# Reading a nanobody interface on a metallo-beta-lactamase domain

Target, a metallo-beta-lactamase domain-containing protein from Mesangiospermae: QVIPLPVWHGQGYRSLGFRFGDICYISDVSDIPDETYKLLEDCQLLILDALRPDRSSSTHFGLPRALEEVRKIKPKRTLFTG

Starting nanobody (VHH), numbered sequentially along the chain rather than by an antibody scheme: QVQLQESGGGLVQPGGSLRLSCAASGSILLILEMGWYRQTPGNQRELVATIFLPGVTEYADSLKGRFTISRENAENTVYLQMNSLKPEDTAIYYCKYKILLSMERVDYYWGQGTQVTVSS

Predicted complex (target, then binder):
């Protein structure tokens, strides 16, 4: 069962991360709405795309912002992907 | 080890259709994304389409409406249905998977490529 995680991807564009059990996958993200953090509680593995240069999308997290989000979400483990 | 196998390429006349497939095998914890890219001589690989878990799709703008990406749930297989093919669609098509191999490792895998040629 997969839970959608609403996120922002650039100005005014919406995108989705996905929660599969205790695994959260977020790519194509520029900002996370406040209400989405409730869906990220008790995350065991957060897979977060901090370096995605091969996409033609407009805006993604850089590494400094991704680390801020890890501190807020407090997952047990984080994998950064590019 | 994870291995990808594309199939379904070939020669087709303008206006025709082809369906590409790409199957993944090996030790896989979770497939995060599956996609198709293409490459013409002298150019970089360009995105054609991506499908995310649980089925959300993204397409290159220039290909909207002619190509459809889909997946089979139980088979670790992604498809690209290509309709109304044009000579400029001639390229080597590659599948690409983003895979969670373990709780500690995410990696990308590319297929070997399959040639699509659109010519009269």
């Amino acid at each position: 069962q997969v839970i959608p995680l609403p996120v922002w991807h650039g100005q005014g564009y919406r995108s989705l991360g996905f929660r599969f059990g205790d695994i959260c996958y977020i790519s194509d993200v520029s900002d996370i709405p406040d209400e989405t953090y409730k869906l990220l509680e008790d995350c065991q593995l957060l897979i977060l795309d901090a370096l995605r240069p091969d996409r033609s999308s407009s805006t993604h997290f850089g590494l400094p912002r991704a680390l801020e989000e890890v501190r807020k979400i407090k997952p047990k483990r984080t994998l950064f992907t590019g | 080890q994870v291995q990808l196998q594309e199939s379904g390429g070939g020669l087709v006349q303008p206006g025709g259709s082809l369906r590409l497939s790409c199957a993944a095998s090996g030790s896989i914890l979770l497939i995060l994304e599956m996609g198709w890219y293409r490459q013409t001589p002298g150019n970089q690989r360009e995105l054609v389409a991506t499908i995310f878990l649980p089925g959300v799709t993204e397409y290159a703008d220039s290909l909207k409406g002619r190509f459809t990406i889909s997946r089979e749930n139980a088979e670790n297989t992604v498809y690209l249905q290509m309709n109304s093919l044009k000579p400029e669609d001639t390229a080597i098509y590659y599948c690409k998977y983003k895979i969670l191999l373990s709780m500690e490792r995410v990696d990308y895998y590319w297929g070997q490529g399959t040639q699509v040629t659109v010519s009269s």

Every structure and every effect on binding described here was computed by a prediction model; none was measured in a laboratory.

## CDR3 across the target's strands

The starting design served as the first parent sequence, and the first substitution was p.Lys96His in CDR3 of the binder. Lys96 had no steady contact with the target. The change was predicted to be harmless, with binding about the same, so the parent sequence stayed as it was. His96 made no steady contact either, although the binder's nearby Lys98 now formed a salt bridge with the target's Asp49. The likely reason is simple: a side chain that does not lean on the target can change without costing much.

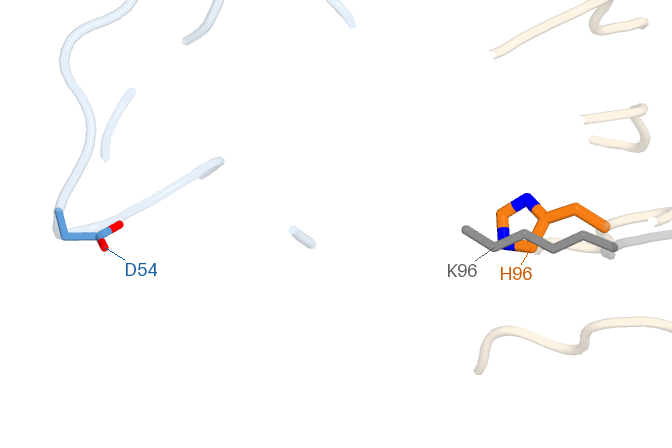
Close-up of p.Lys96His with the target's Asp54 drawn; the old side chain is gray, the new one orange and the target blue. These views use one predicted model apiece and draw its polar contacts as dashes; only those that persist from model to model count as bonds in the text.

Two positions along, p.Lys98Arg replaced one positively charged side chain with another. In the parent sequence, Lys98 hydrogen-bonded to Tyr25 and Thr81 of the target and lay against both. This substitution was predicted to diminish binding, and it was not kept. Arg98 held on to the hydrogen bond with Tyr25 but lost Thr81 and its packing against Tyr25. Elsewhere in CDR3, Leu100 lost Ile47, and Glu104 lost its salt bridge with the target's Arg77. Since the charge was conserved, the inference is that arginine's larger, differently shaped head group fitted this spot less well.

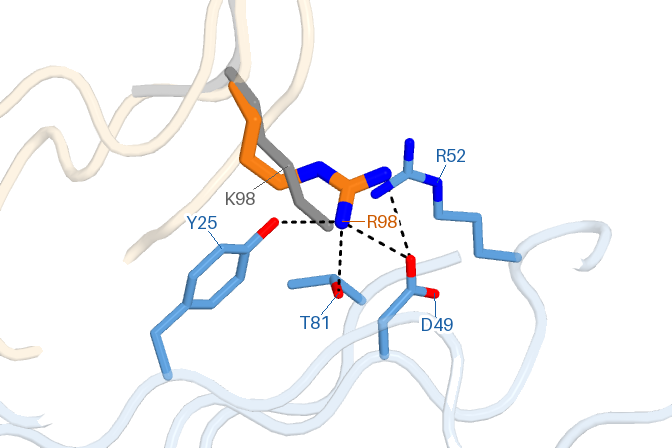
Close-up of p.Lys98Arg with the target's Tyr25, Asp49, Arg52 and Thr81.

The next design carried p.Val106Gln, near the end of CDR3. Val106 rested against the target's Ile47 and Thr81, a small greasy side chain on a largely greasy patch. The substitution was predicted to be very harmful, and the parent sequence was retained. The model could not place this variant on the target with any confidence, so there are no new contacts to interpret. A plausible reason is that glutamine's polar amide is a poor partner for Ile47.

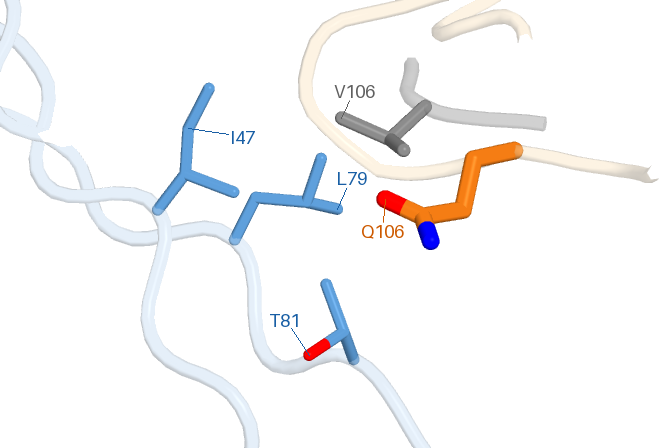
Close-up of p.Val106Gln with the target's Ile47, Leu79 and Thr81.

## CDR2 beside Phe18

In CDR2, p.Val56Pro altered a residue whose side chain sat against the target's Phe18. Predicted binding was diminished, and valine stayed in the parent sequence. Pro56 had no steady contact with the target, and its neighbor Phe52 also came away from Phe18. Lys98 gained a salt bridge with Asp49, while the binder's Glu33 ended up near that same aspartate, where two negative charges would repel. The loss of greasy contact with Phe18 is the likeliest cause.

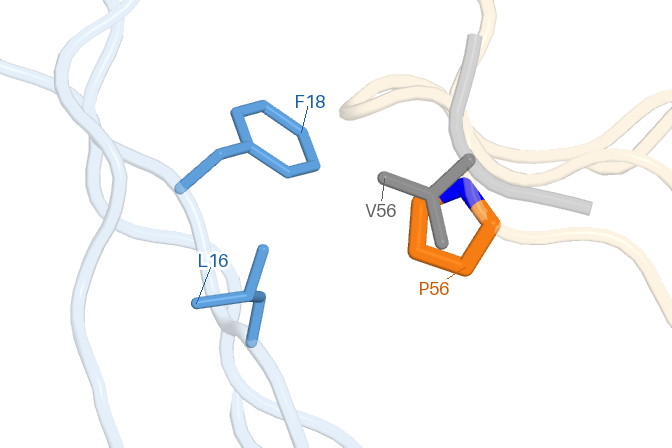
Close-up of p.Val56Pro with the target's Leu16 and Phe18.

Then came p.Leu53Phe, also in CDR2. Leu53 had only a glancing contact with Phe18. The larger aromatic side chain was predicted to be harmful, and the parent sequence did not change. Yet Phe53 touched more of the target than leucine had, lying against Val2 and Phe20. Glu33 also gained a hydrogen bond to Ser27, and Lys98 a salt bridge with Asp49. Against these gains stood the loss of the salt bridge between Glu104 and Arg77, which may have contributed. The contacts alone do not settle the matter, and the case shows that more contact at one residue need not mean better predicted binding overall.

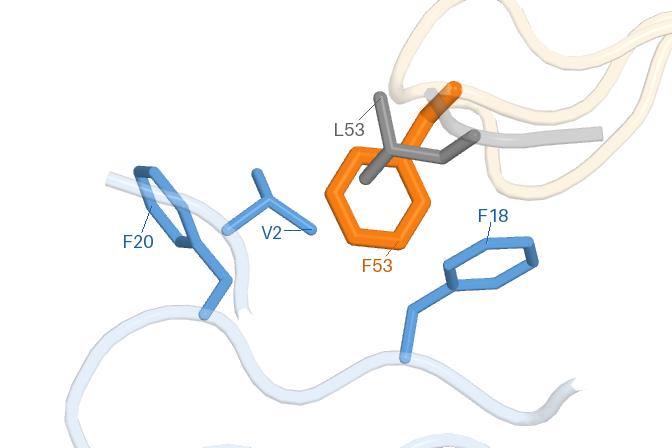
Close-up of p.Leu53Phe with the target's Val2, Phe18 and Phe20.

## The far end and the center of CDR3

At the far end of CDR3, p.Tyr108Arg exchanged an aromatic side chain for a long, positively charged one. Tyr108 only grazed the target's Gly82. The design was predicted to bind about as well as its parent, which was therefore kept. Arg108's side chain made a hydrogen bond to the backbone of Gly82, but Lys98 let go of Thr81, and Glu33 no longer lay against Tyr25. The new polar contact may have been offset by those losses.

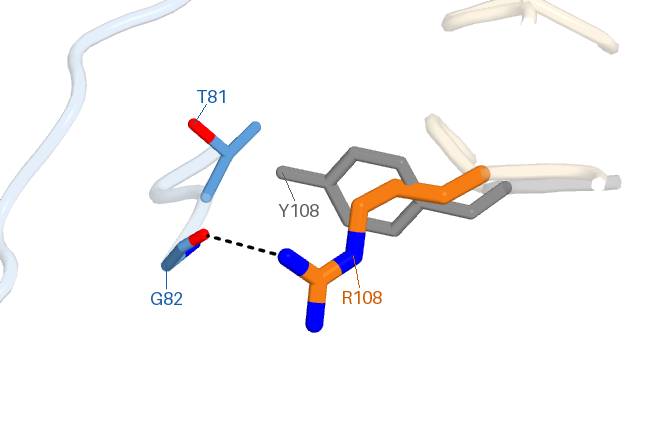
Close-up of p.Tyr108Arg with the target's Thr81 and Gly82.

Nearer the middle of the loop, p.Leu100Val shortened a greasy side chain that nestled among three target residues: Ile23, Leu45 and Ile47. The predicted effect was strongly harmful, and leucine was retained. Here too the model gave no trustworthy placement of the variant, so its contacts cannot be read. Valine is just as greasy as leucine but smaller, which suggests that this site needs leucine's size as well as its oily character.

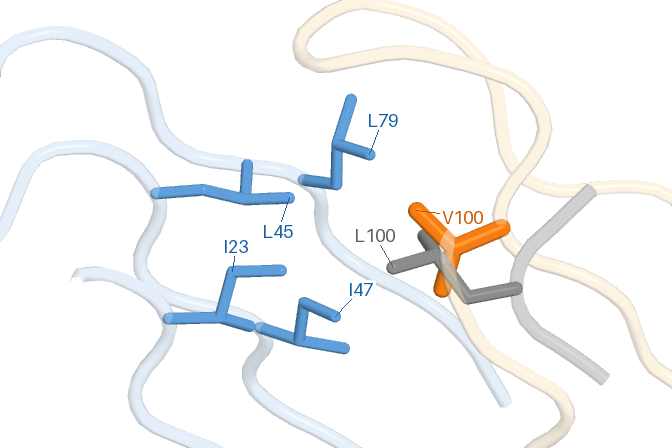
Close-up of p.Leu100Val with the target's Ile23, Leu45, Ile47 and Leu79.

## The CDR2 tip and the CDR3 flank

Position 53 was changed again, this time by p.Leu53Pro. As before, the leucine being replaced made only slight contact with Phe18. The substitution was predicted to be helpful, and it was carried forward into a new parent sequence. Pro53 lay against the target's Phe20, while Glu33 lost its packing against Tyr25. Contact with Phe20 cannot be the whole explanation, because Phe53 had that too. Proline's distinctive feature is its rigid ring, so a stiffer loop tip is a reasonable inference.

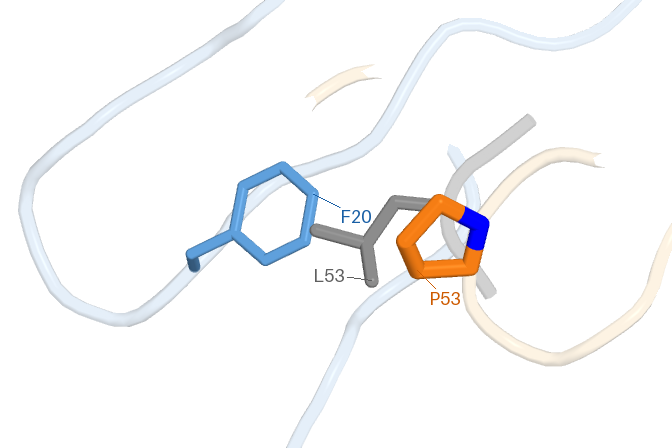
Close-up of p.Leu53Pro with the target's Phe20.

On the CDR3 side, p.Arg105Tyr replaced a charged residue that brushed lightly against the target's Leu79. It was predicted to be harmless, leaving binding about the same, and the parent sequence stood. Tyr105 brushed Leu79 just as lightly. With so little contact before or after, there was probably little to gain or lose.

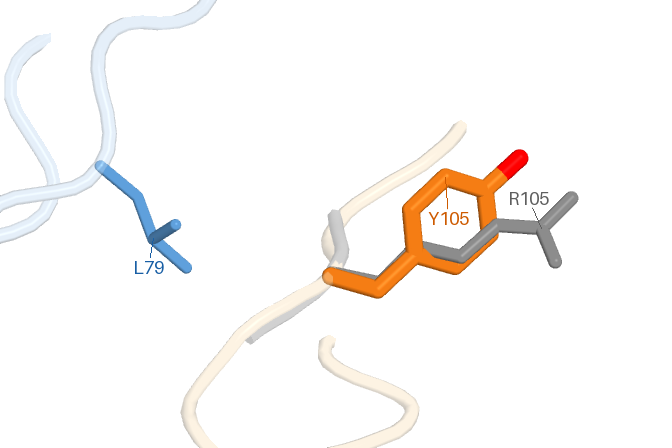
Close-up of p.Arg105Tyr with the target's Leu79.

Back at the tip of CDR2, p.Pro54Leu changed the residue beside the new proline. Pro54 lay against Val2 and Phe18 of the target. This design was predicted to boost binding, and the substitution joined p.Leu53Pro in the parent sequence. Leu54 kept both contacts and added Pro4. Nearby, Pro53 now reached Phe18 and Glu33 again lay against Tyr25, though Phe52 lost a contact with Tyr25. Leucine's longer, more flexible side chain probably covers this greasy patch better.

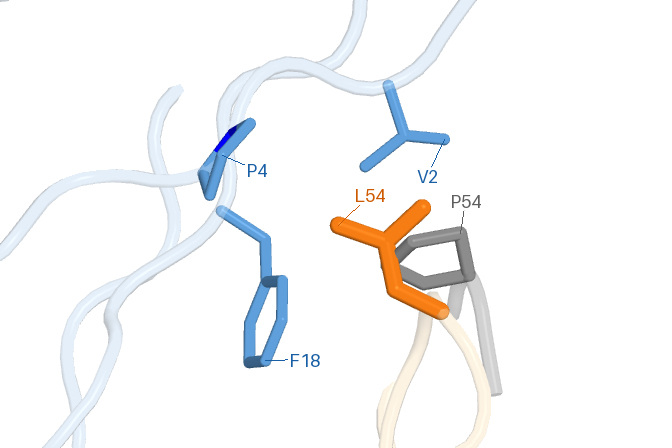
Close-up of p.Pro54Leu with the target's Val2, Pro4 and Phe18.

Lys98, with its hydrogen bonds to Tyr25 and Thr81 and its packing against both, was next replaced by p.Lys98Leu, which removes the charge altogether. The result was predicted to be harmless, with no real change in binding, and lysine remained. Leu98 kept the packing against Tyr25 and Thr81 without the hydrogen bonds. Glu104 also lay against Arg77, and Val106 against Leu79. Set beside the arginine variant, which lost the packing on both residues, this suggests that lying snugly against them matters more here than carrying a charge.

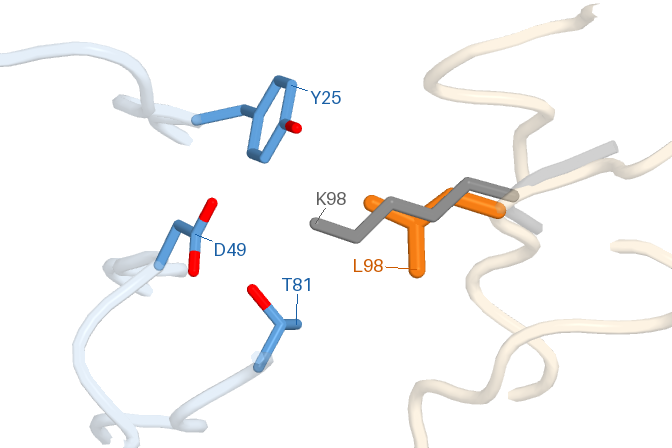
Close-up of p.Lys98Leu with the target's Tyr25, Asp49 and Thr81.

## CDR2 and CDR1 on the greasy face

With Leu54 now in place, p.Pro53Leu put the original leucine back at position 53. The proline it replaced lay against Phe18 and Phe20. The design was predicted to bind far worse, so proline was kept. Leu53 touched Val2 and Phe18 but not Phe20, and Leu30 in CDR1 lost its contact with Ile23. Losing proline's stiffness would fit this result, though the lost contacts may also have played a part.

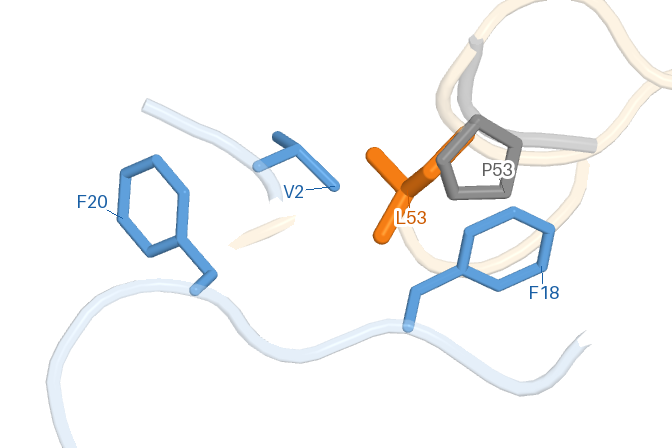
Close-up of p.Pro53Leu with the target's Val2, Phe18 and Phe20.

In CDR1, p.Leu32Phe enlarged a side chain that sat against Tyr25 and Ile47. Binding was predicted to be about the same, and the parent sequence carried on unaltered. Phe32 kept both contacts and added Phe20, while Val106 gained Leu79. In exchange, Val56 lost Phe18 and Lys98 lost its hydrogen bond to Tyr25. An aromatic ring suits these greasy surroundings, and the gains and losses may roughly have canceled.

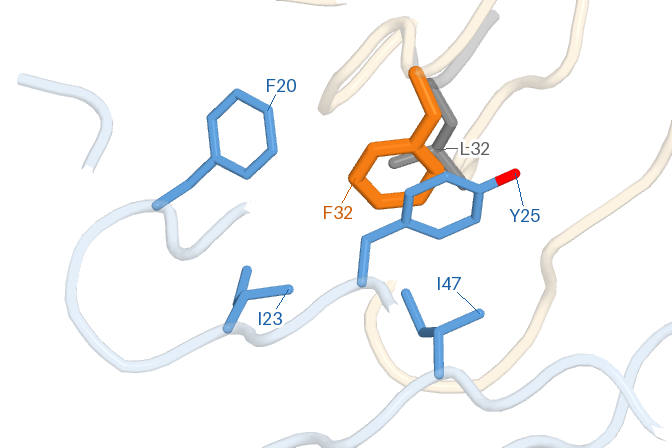
Close-up of p.Leu32Phe with the target's Phe20, Ile23, Tyr25 and Ile47.

At position 56 of CDR2, p.Val56Met swapped valine, which rested on Phe18, for a longer greasy side chain. It was predicted to be harmless, neither better nor worse to any clear degree, and valine was retained. Met56 stayed against Phe18 and also reached Leu16. Both side chains can offer Phe18 a greasy surface, which probably explains why the exchange was tolerated.

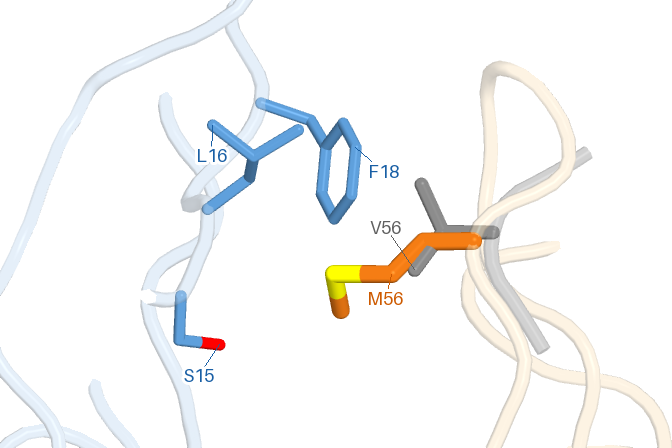
Close-up of p.Val56Met with the target's Ser15, Leu16 and Phe18.

The design with p.Pro53Phe placed an aromatic ring where proline had touched Phe18 and Phe20. It was predicted to be very harmful, and the parent sequence kept its proline. Phe53 met Val2 and Phe18 instead. Several neighbors shifted as well: Leu32 gained Phe18, Leu54 gained Leu16 and Glu104 gained Arg77, but Phe52 and Val56 both lost Phe18, and Leu30 lost Ile23. The large ring may have crowded a site that its neighbors share.

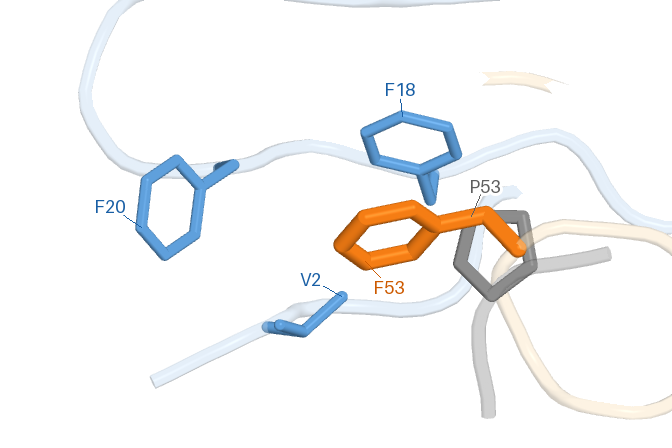
Close-up of p.Pro53Phe with the target's Val2, Phe18 and Phe20.

At the start of the CDR2 region, p.Thr50Gln changed a residue with no steady contact with the target. Predicted binding was essentially unaltered, so threonine stayed. Gln50 found no steady contact either. Both side chains are polar, and neither appears to take a direct part in the interface.

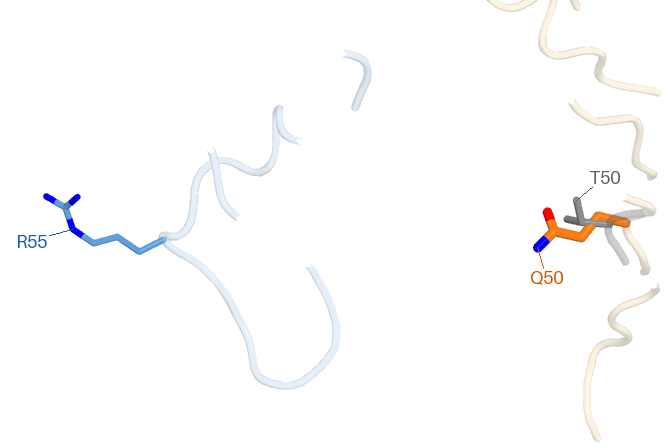
Close-up of p.Thr50Gln with the target's Arg55.

Position 53 then received p.Pro53Val, a compact greasy side chain in place of the proline resting on Phe18 and Phe20. The substitution was predicted to diminish binding, and proline was again retained. Val53 touched the same two phenylalanines, so the listed contacts do not explain the loss. What valine lacks is proline's ring, and a less restrained loop remains the best inference.

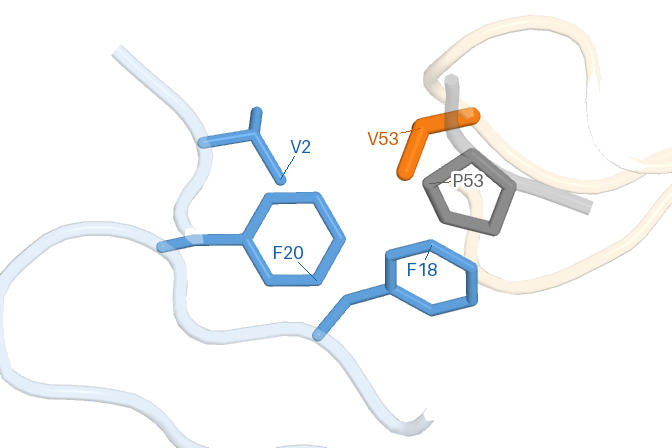
Close-up of p.Pro53Val with the target's Val2, Phe18 and Phe20.

## CDR1 between Phe20 and Ile47

The substitution p.Leu32Asn returned to the CDR1 residue that sat against Tyr25 and Ile47, this time with a polar side chain. It was predicted to be severely harmful, and leucine stayed in the parent sequence. The variant could not be positioned reliably on the target, so no new contacts can be described. Phenylalanine had been tolerated here, which points to asparagine's polarity as the likely problem.

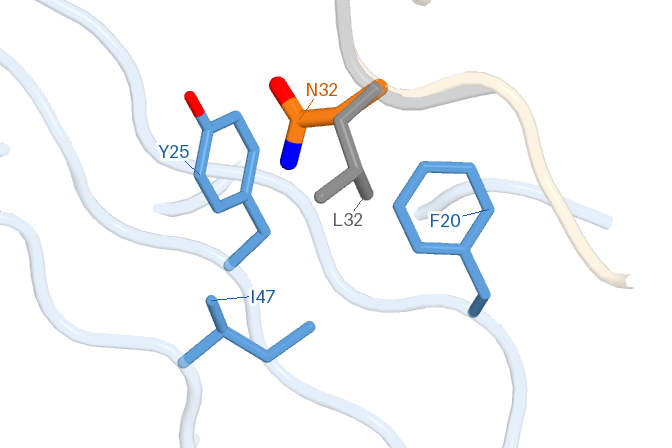
Close-up of p.Leu32Asn, laid onto the earlier design's pose, with the target's Phe20, Tyr25 and Ile47.

Also in CDR1, p.Leu30Ile rearranged the branches of a greasy side chain that lay against Phe20 and Ile23. It was predicted to be harmless, and the parent sequence remained in place. Ile30 kept both contacts, and Glu104 additionally lay against Arg77. The two side chains are equally greasy and nearly the same size, so a near-neutral result is unsurprising.

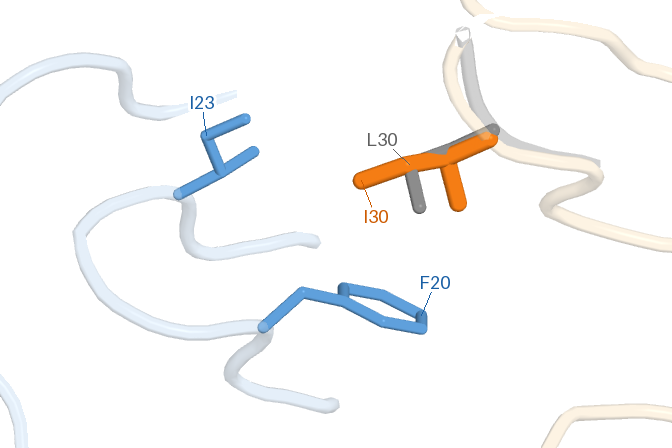
Close-up of p.Leu30Ile with the target's Phe20 and Ile23.

## The complete interface

The best design overall was therefore the starting nanobody with p.Leu53Pro/p.Pro54Leu. It was predicted to bind far better than the starting design, and the model was confident in its interface.

Final design: QVQLQESGGGLVQPGGSLRLSCAASGSILLILEMGWYRQTPGNQRELVATIFPLGVTEYADSLKGRFTISRENAENTVYLQMNSLKPEDTAIYYCKYKILLSMERVDYYWGQGTQVTVSS

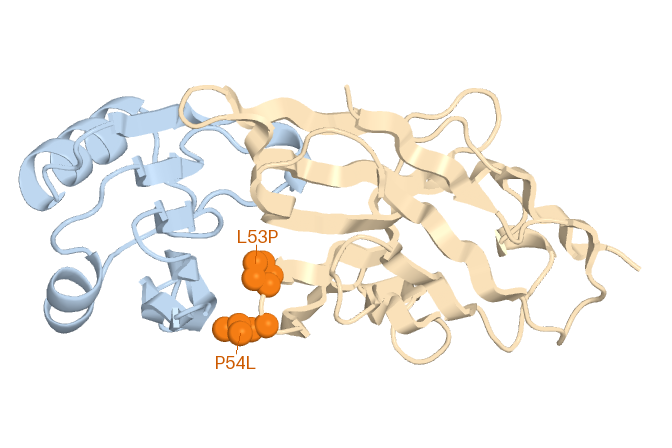
The whole final complex, with the target pale blue, the binder pale orange and the side chains that differ from the start shown as orange spheres.

## What this target wants from a binder

The predictions favor a binder that covers a mostly greasy surface with closely fitted greasy side chains. In CDR3, position 100 favors leucine against Ile23, Leu45 and Ile47, and even valine looked too small. Position 106 favors valine over glutamine. Position 98 accepts lysine or leucine, both of which lie against Tyr25 and Thr81, but arginine is best avoided.

In CDR1, position 32 should stay greasy: leucine and phenylalanine scored alike in prediction, while asparagine did badly. Position 30 takes leucine or isoleucine against Phe20 and Ile23.

In CDR2, position 53 favors proline over leucine, phenylalanine and valine. A stiffer loop is the likely benefit, though it was inferred rather than shown. Next to it, leucine at position 54 was favored over proline, covering Val2, Pro4 and Phe18. Position 56 suits valine or methionine near Phe18, but not proline, so proline's value is specific to its place in the loop.

Positions 50, 96, 105 and 108 tolerated the single change tried at each, which makes them weak levers for affinity, as far as the predictions go. Other contacts were never tested directly. Phe52 against Phe18, Met103 against Ile23 and Leu45, Glu33 with Tyr25, and the salt bridge from Glu104 to Arg77 all look worth keeping. That salt bridge was lost in two designs with weaker predicted binding, but other contacts changed in both. Glu58 lies close to the target's Asp28, a pairing of like charges that is unfavorable in principle and was also left untested.